Designing a minibinder for a Jeotgalibacillus tRNA methyltransferase

A surface that mixes aromatic rings, charged side chains and exposed backbone poses a chemical problem: a binder must cover the nonpolar parts without leaving polar groups stripped of water and unpaired. Such is the site on our target, a tRNA methyltransferase from Jeotgalibacillus, of which the sequence may be a single domain.

Target sequence: MKWLQTFVNTKLHQLSAEELRRYAAPFDLKLTNRESEILARLLKQDKIDFFNEKERALLFKRVEGVIGTARARKLETIVQTFLQENKL

Starting binder, a helical protein of 93 residues: SSDLLEERLQALARSPEGDEAALDYLVRYPLMIEALRQAGFTEEEREEIRRRWLAGPPAVETLLAVVEATGDEEKARRFREIFEKRERAWRAN

Predicted starting complex, target first:
């Protein structure tokens, strides 16, 4: 596993609710305080490998349950584009 | 490609701002890739833009200069509109 993949996973697992709200805003994703608290807990508890397709799909399914299908799909598309563009 | 991004993030993580600078760059990076796609740049054009961008100074905003240097005025205009909107949102939070 490259340093990049470890760095991304580590930082995602450590994101606070406040950081999630801050970083989501430029994506046009308005998270409520409650939504961000639940998502932060999910990321800390699951410790998913963001670069494993099956683990990532399960994560976005749980994200969908918190923020709804439209917002979850938007985020998943942005992430998928990033991974494809960087051949990850 | 991913090697260049990794080198950029490692360099930022070693800077005085540390992991915070590297994380900010990492979060903004996919926004910039999406903005290039939304502006209409092809996969080949985006790959060249990204290469030039990652070879330059370690500031995300230098991407705008790289895009304007392509000479495609309409795509550069669309990109600038998207970029400026997202930078405003970033600064407001």
């Amino acid at each position: 596993m490259k340093w990049l993949q470890t760095f991304v996973n580590t930082k995602l697992h450590q994101l606070s609710a406040e950081e999630l709200r801050r970083y989501a805003a430029p994506f046009d994703l308005k998270l409520t305080n409650r939504e961000s608290e639940i998502l932060a807990r999910l990321l800390k508890q699951d410790k998913i490998d963001f670069f494993n397709e099956k683990e990532r799909a399960l994560l976005f399914k749980r994200v969908e349950g918190v923020i709804g299908t439209a917002r979850a799909r938007k985020l998943e598309t942005i992430v998928q584009t990033f991974l494809q563009e960087n051949k990850l | 490609s991913s090697d260049l991004l990794e080198e950029r993030l490692q360099a930022l993580a070693r800077s005085p701002e540390g992991d915070e600078a590297a994380l900010d760059y990492l979060v903004r990076y996919p926004l910039m890739i999406e903005a290039l796609r939304q502006a209409g740049f092809t996969e080949e054009e985006r790959e060249e833009i990204r290469r030039r961008w990652l070879a330059g100074p370690p500031a995300v905003e230098t991407l705008l200069a790289v895009v304007e240097a392509t000479g495609d005025e309409e795509k550069a205009r669309r990109f600038r509109e998207i970029f400026e909107k997202r930078e405003r949102a970033w600064r407001a939070n």

All structures and binding effects described here come from computational prediction, not from experiment. Each trial adds mutations to the best design so far, called the reference, and they are carried forward only if they improve on it.

Trial 1 makes D19L and L23V in binder helix 2. D19 forms a salt bridge with target K11, and L23 lies against target K11 and Y23. Predicted binding is far worse than that of the reference. The model cannot place this binder reliably, so there are no new contacts to read. Losing a charge pair while shortening a nearby nonpolar side chain is a plausible cause.

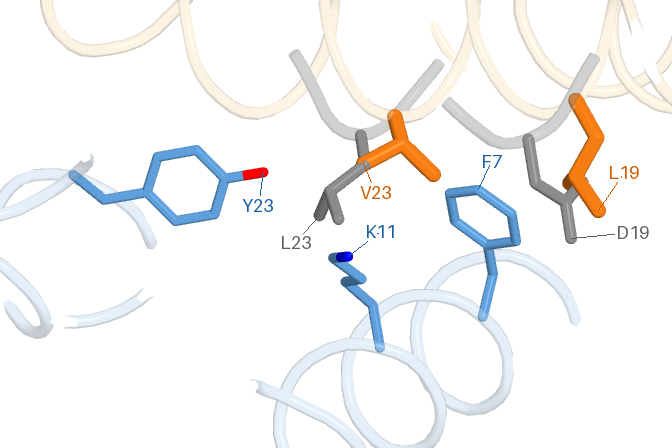
D19L and L23V beside target F7, K11 and Y23, with old side chains in gray, new ones in orange and target residues in blue. The close-ups each come from a single predicted structure, whose polar contacts are dashed; the text goes by what most predictions agree on, which may be fewer bonds.

Trial 2 pairs L5F in helix 1 with E47D in helix 3. L5 rests on target F82, while E47 only grazes target K87. The computed verdict is neutral. F5 reaches target L4 as well as F82, and D47 has no lasting partner. There seems to be room for a ring at position 5, without evident benefit.

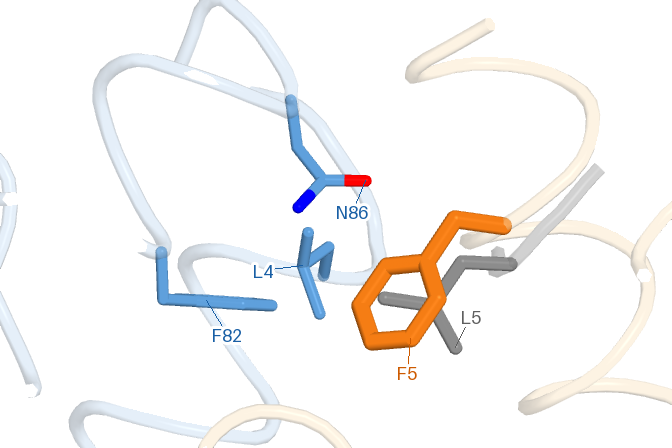
L5F with target L4, F82 and N86.

Trial 3 tests E6L and L31W. E6 lies against target W3 and L4 and hydrogen bonds to their backbone, while L31 covers target P26 and F27. Following these mutations, modelled binding is reduced. Both new residues keep the same neighbours, but a leucine side chain cannot accept hydrogen bonds. That is a likely cost, although the bulk of W31 may contribute.

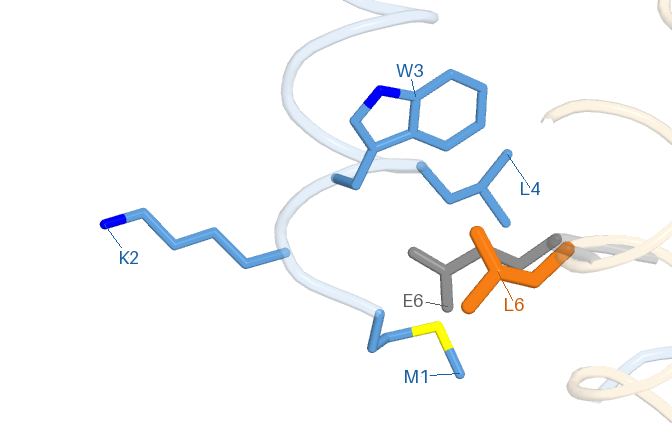
E6L with target M1, K2, W3 and L4.

Trial 4 introduces E47R and T62S. E47 brushes target K87, and T62 in helix 4 makes no persistent contact. The pair is expected to raise affinity, and this design becomes the reference. Neither new residue steadily touches the target, so direct contacts do not explain the gain. Elsewhere, binder E6 and R86 acquire hydrogen bonds to the backbone of target M1 and P26, respectively, which may reflect a shift in how the binder sits.

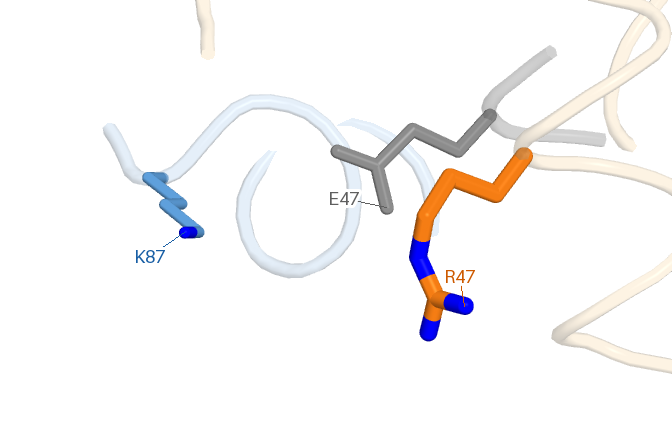
E47R with target K87.

Trial 5 makes S2A and P30V. In the reference, S2 touches target N86, and P30 in helix 2 meets target F82. The predicted hold on the target tightens greatly, and both mutations join the reference. A2 now contacts target M1 and L88, and V30 spans target F27 and F82. Binder L26 leaves target F7 and, along with binder I33, settles on F82. Valine plausibly fills the space between the two rings while restoring the helical backbone NH that proline lacks, but this trial cannot divide the credit.

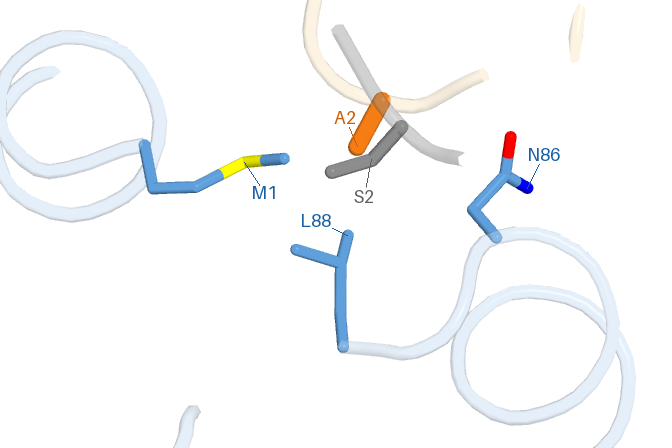
S2A with target M1, N86 and L88.

Trial 6 combines E6K and Y29I. E6 hydrogen bonds to the backbone of target M1, W3 and L4, while Y29 leans on target F82 and hydrogen bonds to target N86. What the pair does in the model is reduce binding sharply. K6 touches only W3 and I29 only F82. Hydrogen bonds vanish at two separate places, which may explain the size of the drop.

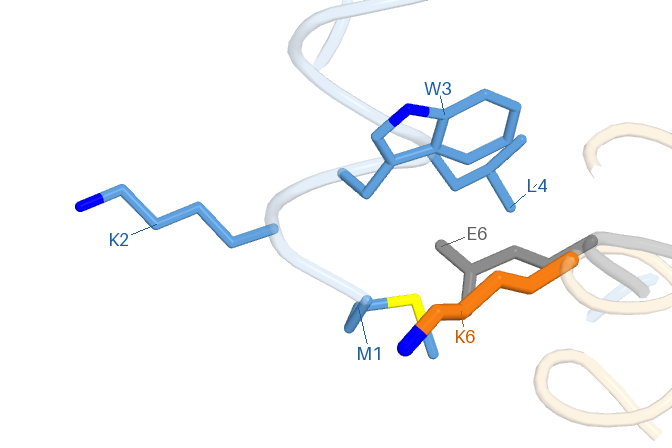
E6K with target M1, K2, W3 and L4.

Trial 7 lengthens two acids through D19E and D24E. D19 pairs with target K11, and D24 pairs with target R22 and hydrogen bonds to target Y23. Predicted binding is on par with that of the reference. Both salt bridges survive, the bond to Y23 goes, and binder E20 gains a bridge to R22. Charge appears to matter more here than exact length.

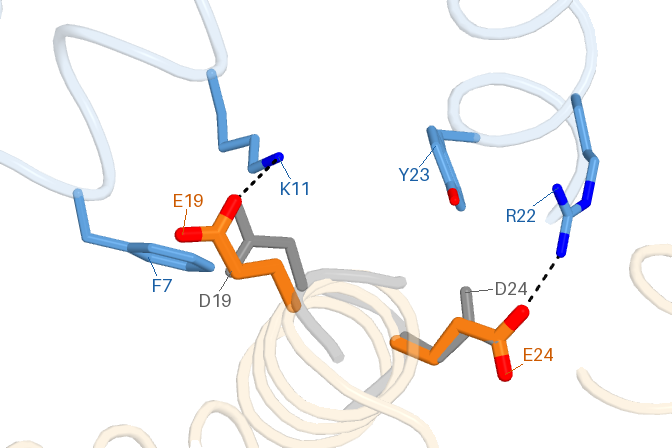
D19E and D24E with target F7, K11, R22 and Y23.

Trial 8 tests L31P and E34D. L31 sits on target P26 and F27, and E34 on target I78. The computed call is neutral. Both replacements keep those partners. Binder Y29 loses target N86, but new contacts, such as binder R28 with target P26, may compensate. Proline often disrupts a helix, so its tolerance here should not be generalized.

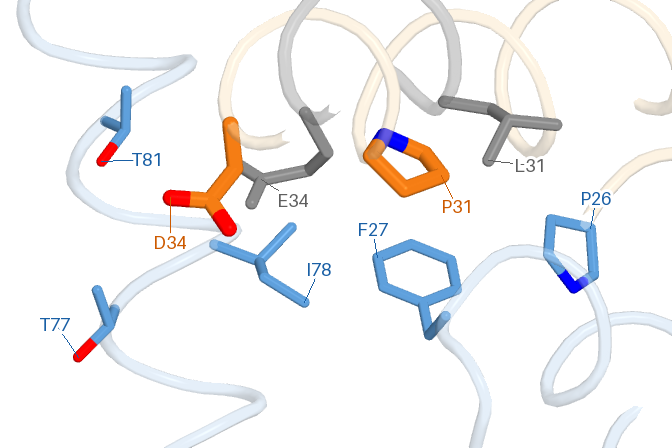
L31P and E34D with target P26, F27 and I78.

Trial 9 makes A2S and D19E. A2 contacts target M1 and L88, and D19 contacts target F7 and K11. Modelled binding afterwards is essentially unaltered. S2 keeps L88 and hydrogen bonds to target K2, while E19 preserves the salt bridge. Since serine returns at no evident cost, P30V is the likelier source of the gain in trial 5.

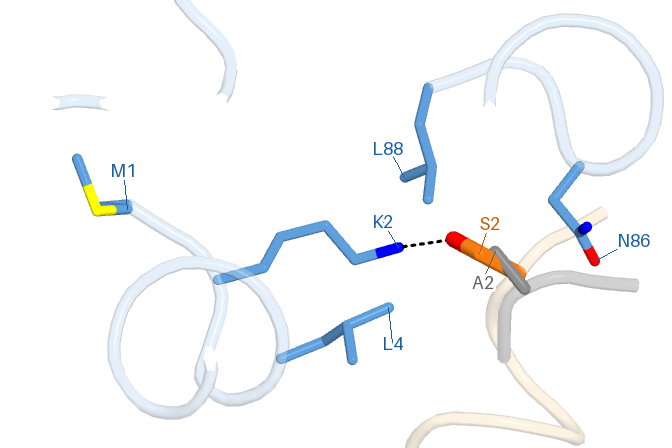
A2S with target M1, K2 and L88.

Trial 10 brings in L9T and W90E. L9 touches target W3, and W90 in helix 5 lies across target R22, Y23 and P26. These mutations are expected to lower affinity. T9 contacts target W3, L4 and F7, whereas E90 retains only P26. Removing the broad indole probably uncovers this patch, and a polar threonine among nonpolar neighbours may also cost something.

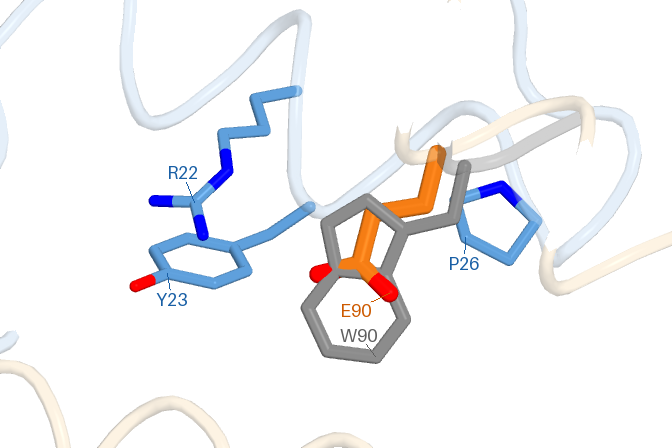
W90E with target R22, Y23 and P26.

Trial 11 exchanges two leucines, through L5V and L23V. L5 meets target F82, and L23 meets target Y23. The binder's predicted hold loosens. V5 falls out of steady contact. V23 touches target F7, K11 and Y23, but binder V27 loses Y23. Valine is shorter than leucine and less suited to a helix, and either property could matter at either position.

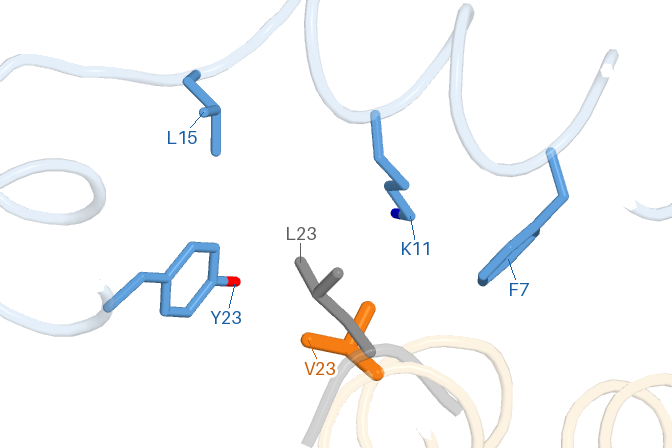
L23V with target F7, K11, L15 and Y23.

Trial 12 combines E6D and A22D. E6 holds the backbone at the target's N terminus, and A22 sits against target F7. The predicted effect is to reduce binding. D6 keeps the backbone hydrogen bonds, but D22 hardly reaches F7, and binder D19 loses both F7 and its salt bridge to target K11. This suggests trouble from a new charge beside an aromatic ring, though the shorter acid at position 6 may share the blame.

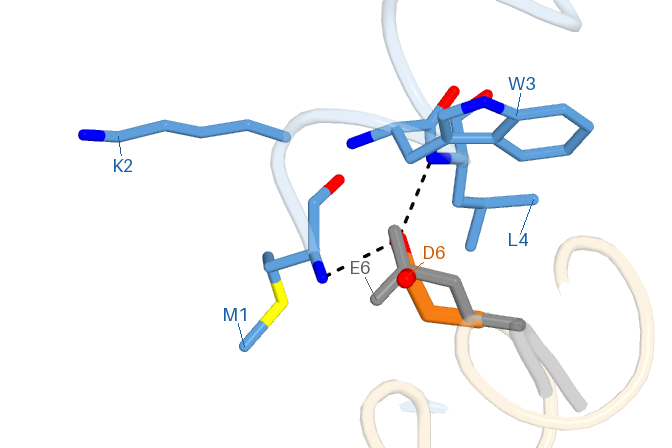
E6D with target M1, K2, W3 and L4.

Trial 13 tests Q10I and Y29N. Q10 rests on target W3, and Y29 engages target F82 and N86. Computed binding is far worse than that of the reference. I10 still meets W3, while N29 loses N86 and only skims F82. Both trials that replace Y29 fall steeply, which points to the reach of its ring and hydroxyl, although neither changes it alone.

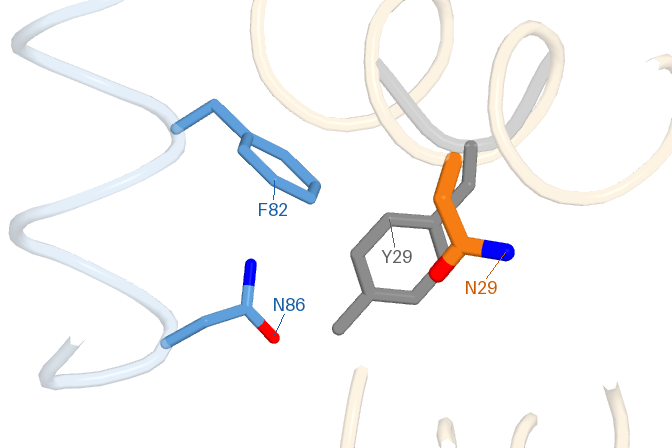
Y29N with target F82 and N86.

Trial 14 makes Q10A and A89F. Q10 contacts target W3, and A89 has a glancing contact with target A25. The prediction comes out neutral. A10 still touches W3, and F89 spreads over target A25 and P26. Glutamine seems dispensable and the added ring of little value, unless their effects cancel.

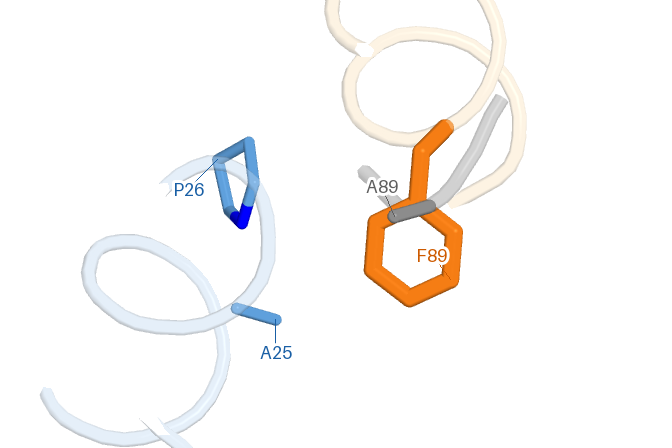
A89F with target A25 and P26.

Trial 15 pairs L5N with E6I. L5 lies on target F82, and E6 bonds to the backbone of target M1, W3 and L4. Following the mutations, predicted binding is reduced. N5 has no stable partner, and I6 touches only target L4. The binder's own L4 moves onto target L4 and F82, apparently too little to replace the lost packing and hydrogen bonds.

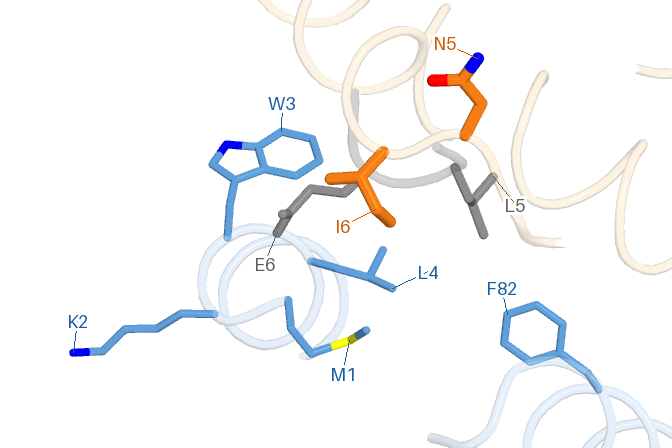
L5N and E6I with target M1, W3, L4 and F82.

Trial 16 introduces A2E and L5M. A2 sits by target M1 and L88, and L5 by target F82. Affinity is expected to fall. E2 trades its contacts for a salt bridge with target K87, M5 touches target F82 and N86, and binder E6 loses its bond to M1. An exposed charge pair may not repay the disturbance to helix 1.

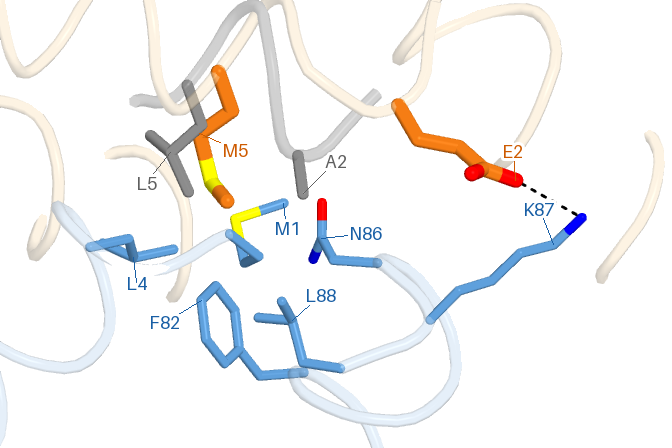
A2E and L5M with target M1, F82, N86, K87 and L88.

Trial 17 combines L5F and R50P. L5 contacts target F82, while R50 in helix 3 forms a salt bridge with target E85 and hydrogen bonds to its backbone. The modelled hold loosens. F5 again touches target L4 and F82, P50 has no steady partner, and binder A2 and E6 lose target M1. Because L5F is tolerated in trial 2, on an earlier reference, R50P is the likelier cause: it removes the charge pair and may distort the helix.

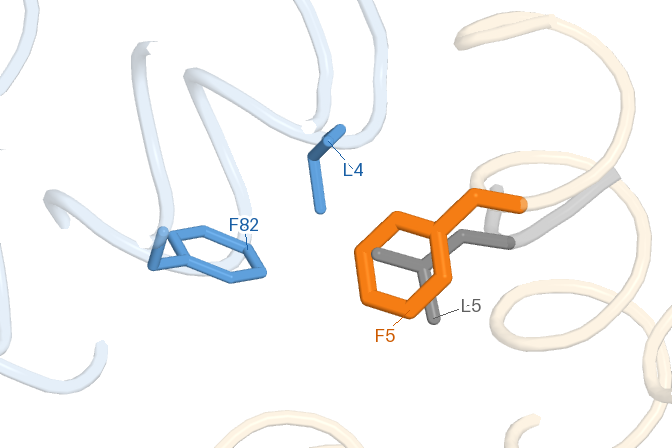
L5F with target L4 and F82.

The best design is that of trial 5. It carries S2A, P30V, E47R and T62S, and is predicted to bind far better than the start, with a confidently modelled interface.

Final sequence: SADLLEERLQALARSPEGDEAALDYLVRYVLMIEALRQAGFTEEERREIRRRWLAGPPAVESLLAVVEATGDEEKARRFREIFEKRERAWRAN

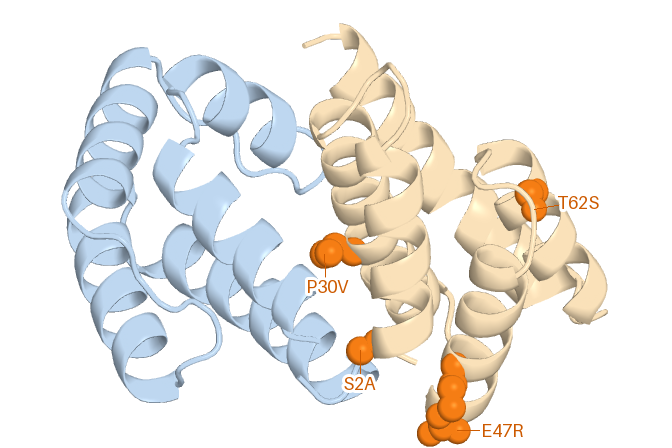
The final complex, with the target in pale blue, the binder in pale orange and side chains that differ from the start as orange spheres.

The predictions favor a nonpolar face on binder helix 2 against target F27 and F82, built from L26, V30 and I33, with a tyrosine at 29 that also reaches target N86. On helix 1 they favor a nonpolar residue of about leucine's reach at 5, and glutamate at 6 to bond with the target's N-terminal backbone. Around this core they favor acids at binder 19 and 24 for target K11 and R22, arginine at 50 for target E85, and leucine at 23 and tryptophan at 90 against target Y23. Binder R47 and S62 help as a pair, for reasons that remain unclear.

Since the mutations come in pairs, these individual preferences are inferences. The predictions tolerate some variation at binder positions 2, 10, 31, 34 and 89. They disfavor designs that replace E6 or Y29, shrink L5 or W90, give up the salt bridges at 19 or 50, or put an acid at 2 or 22.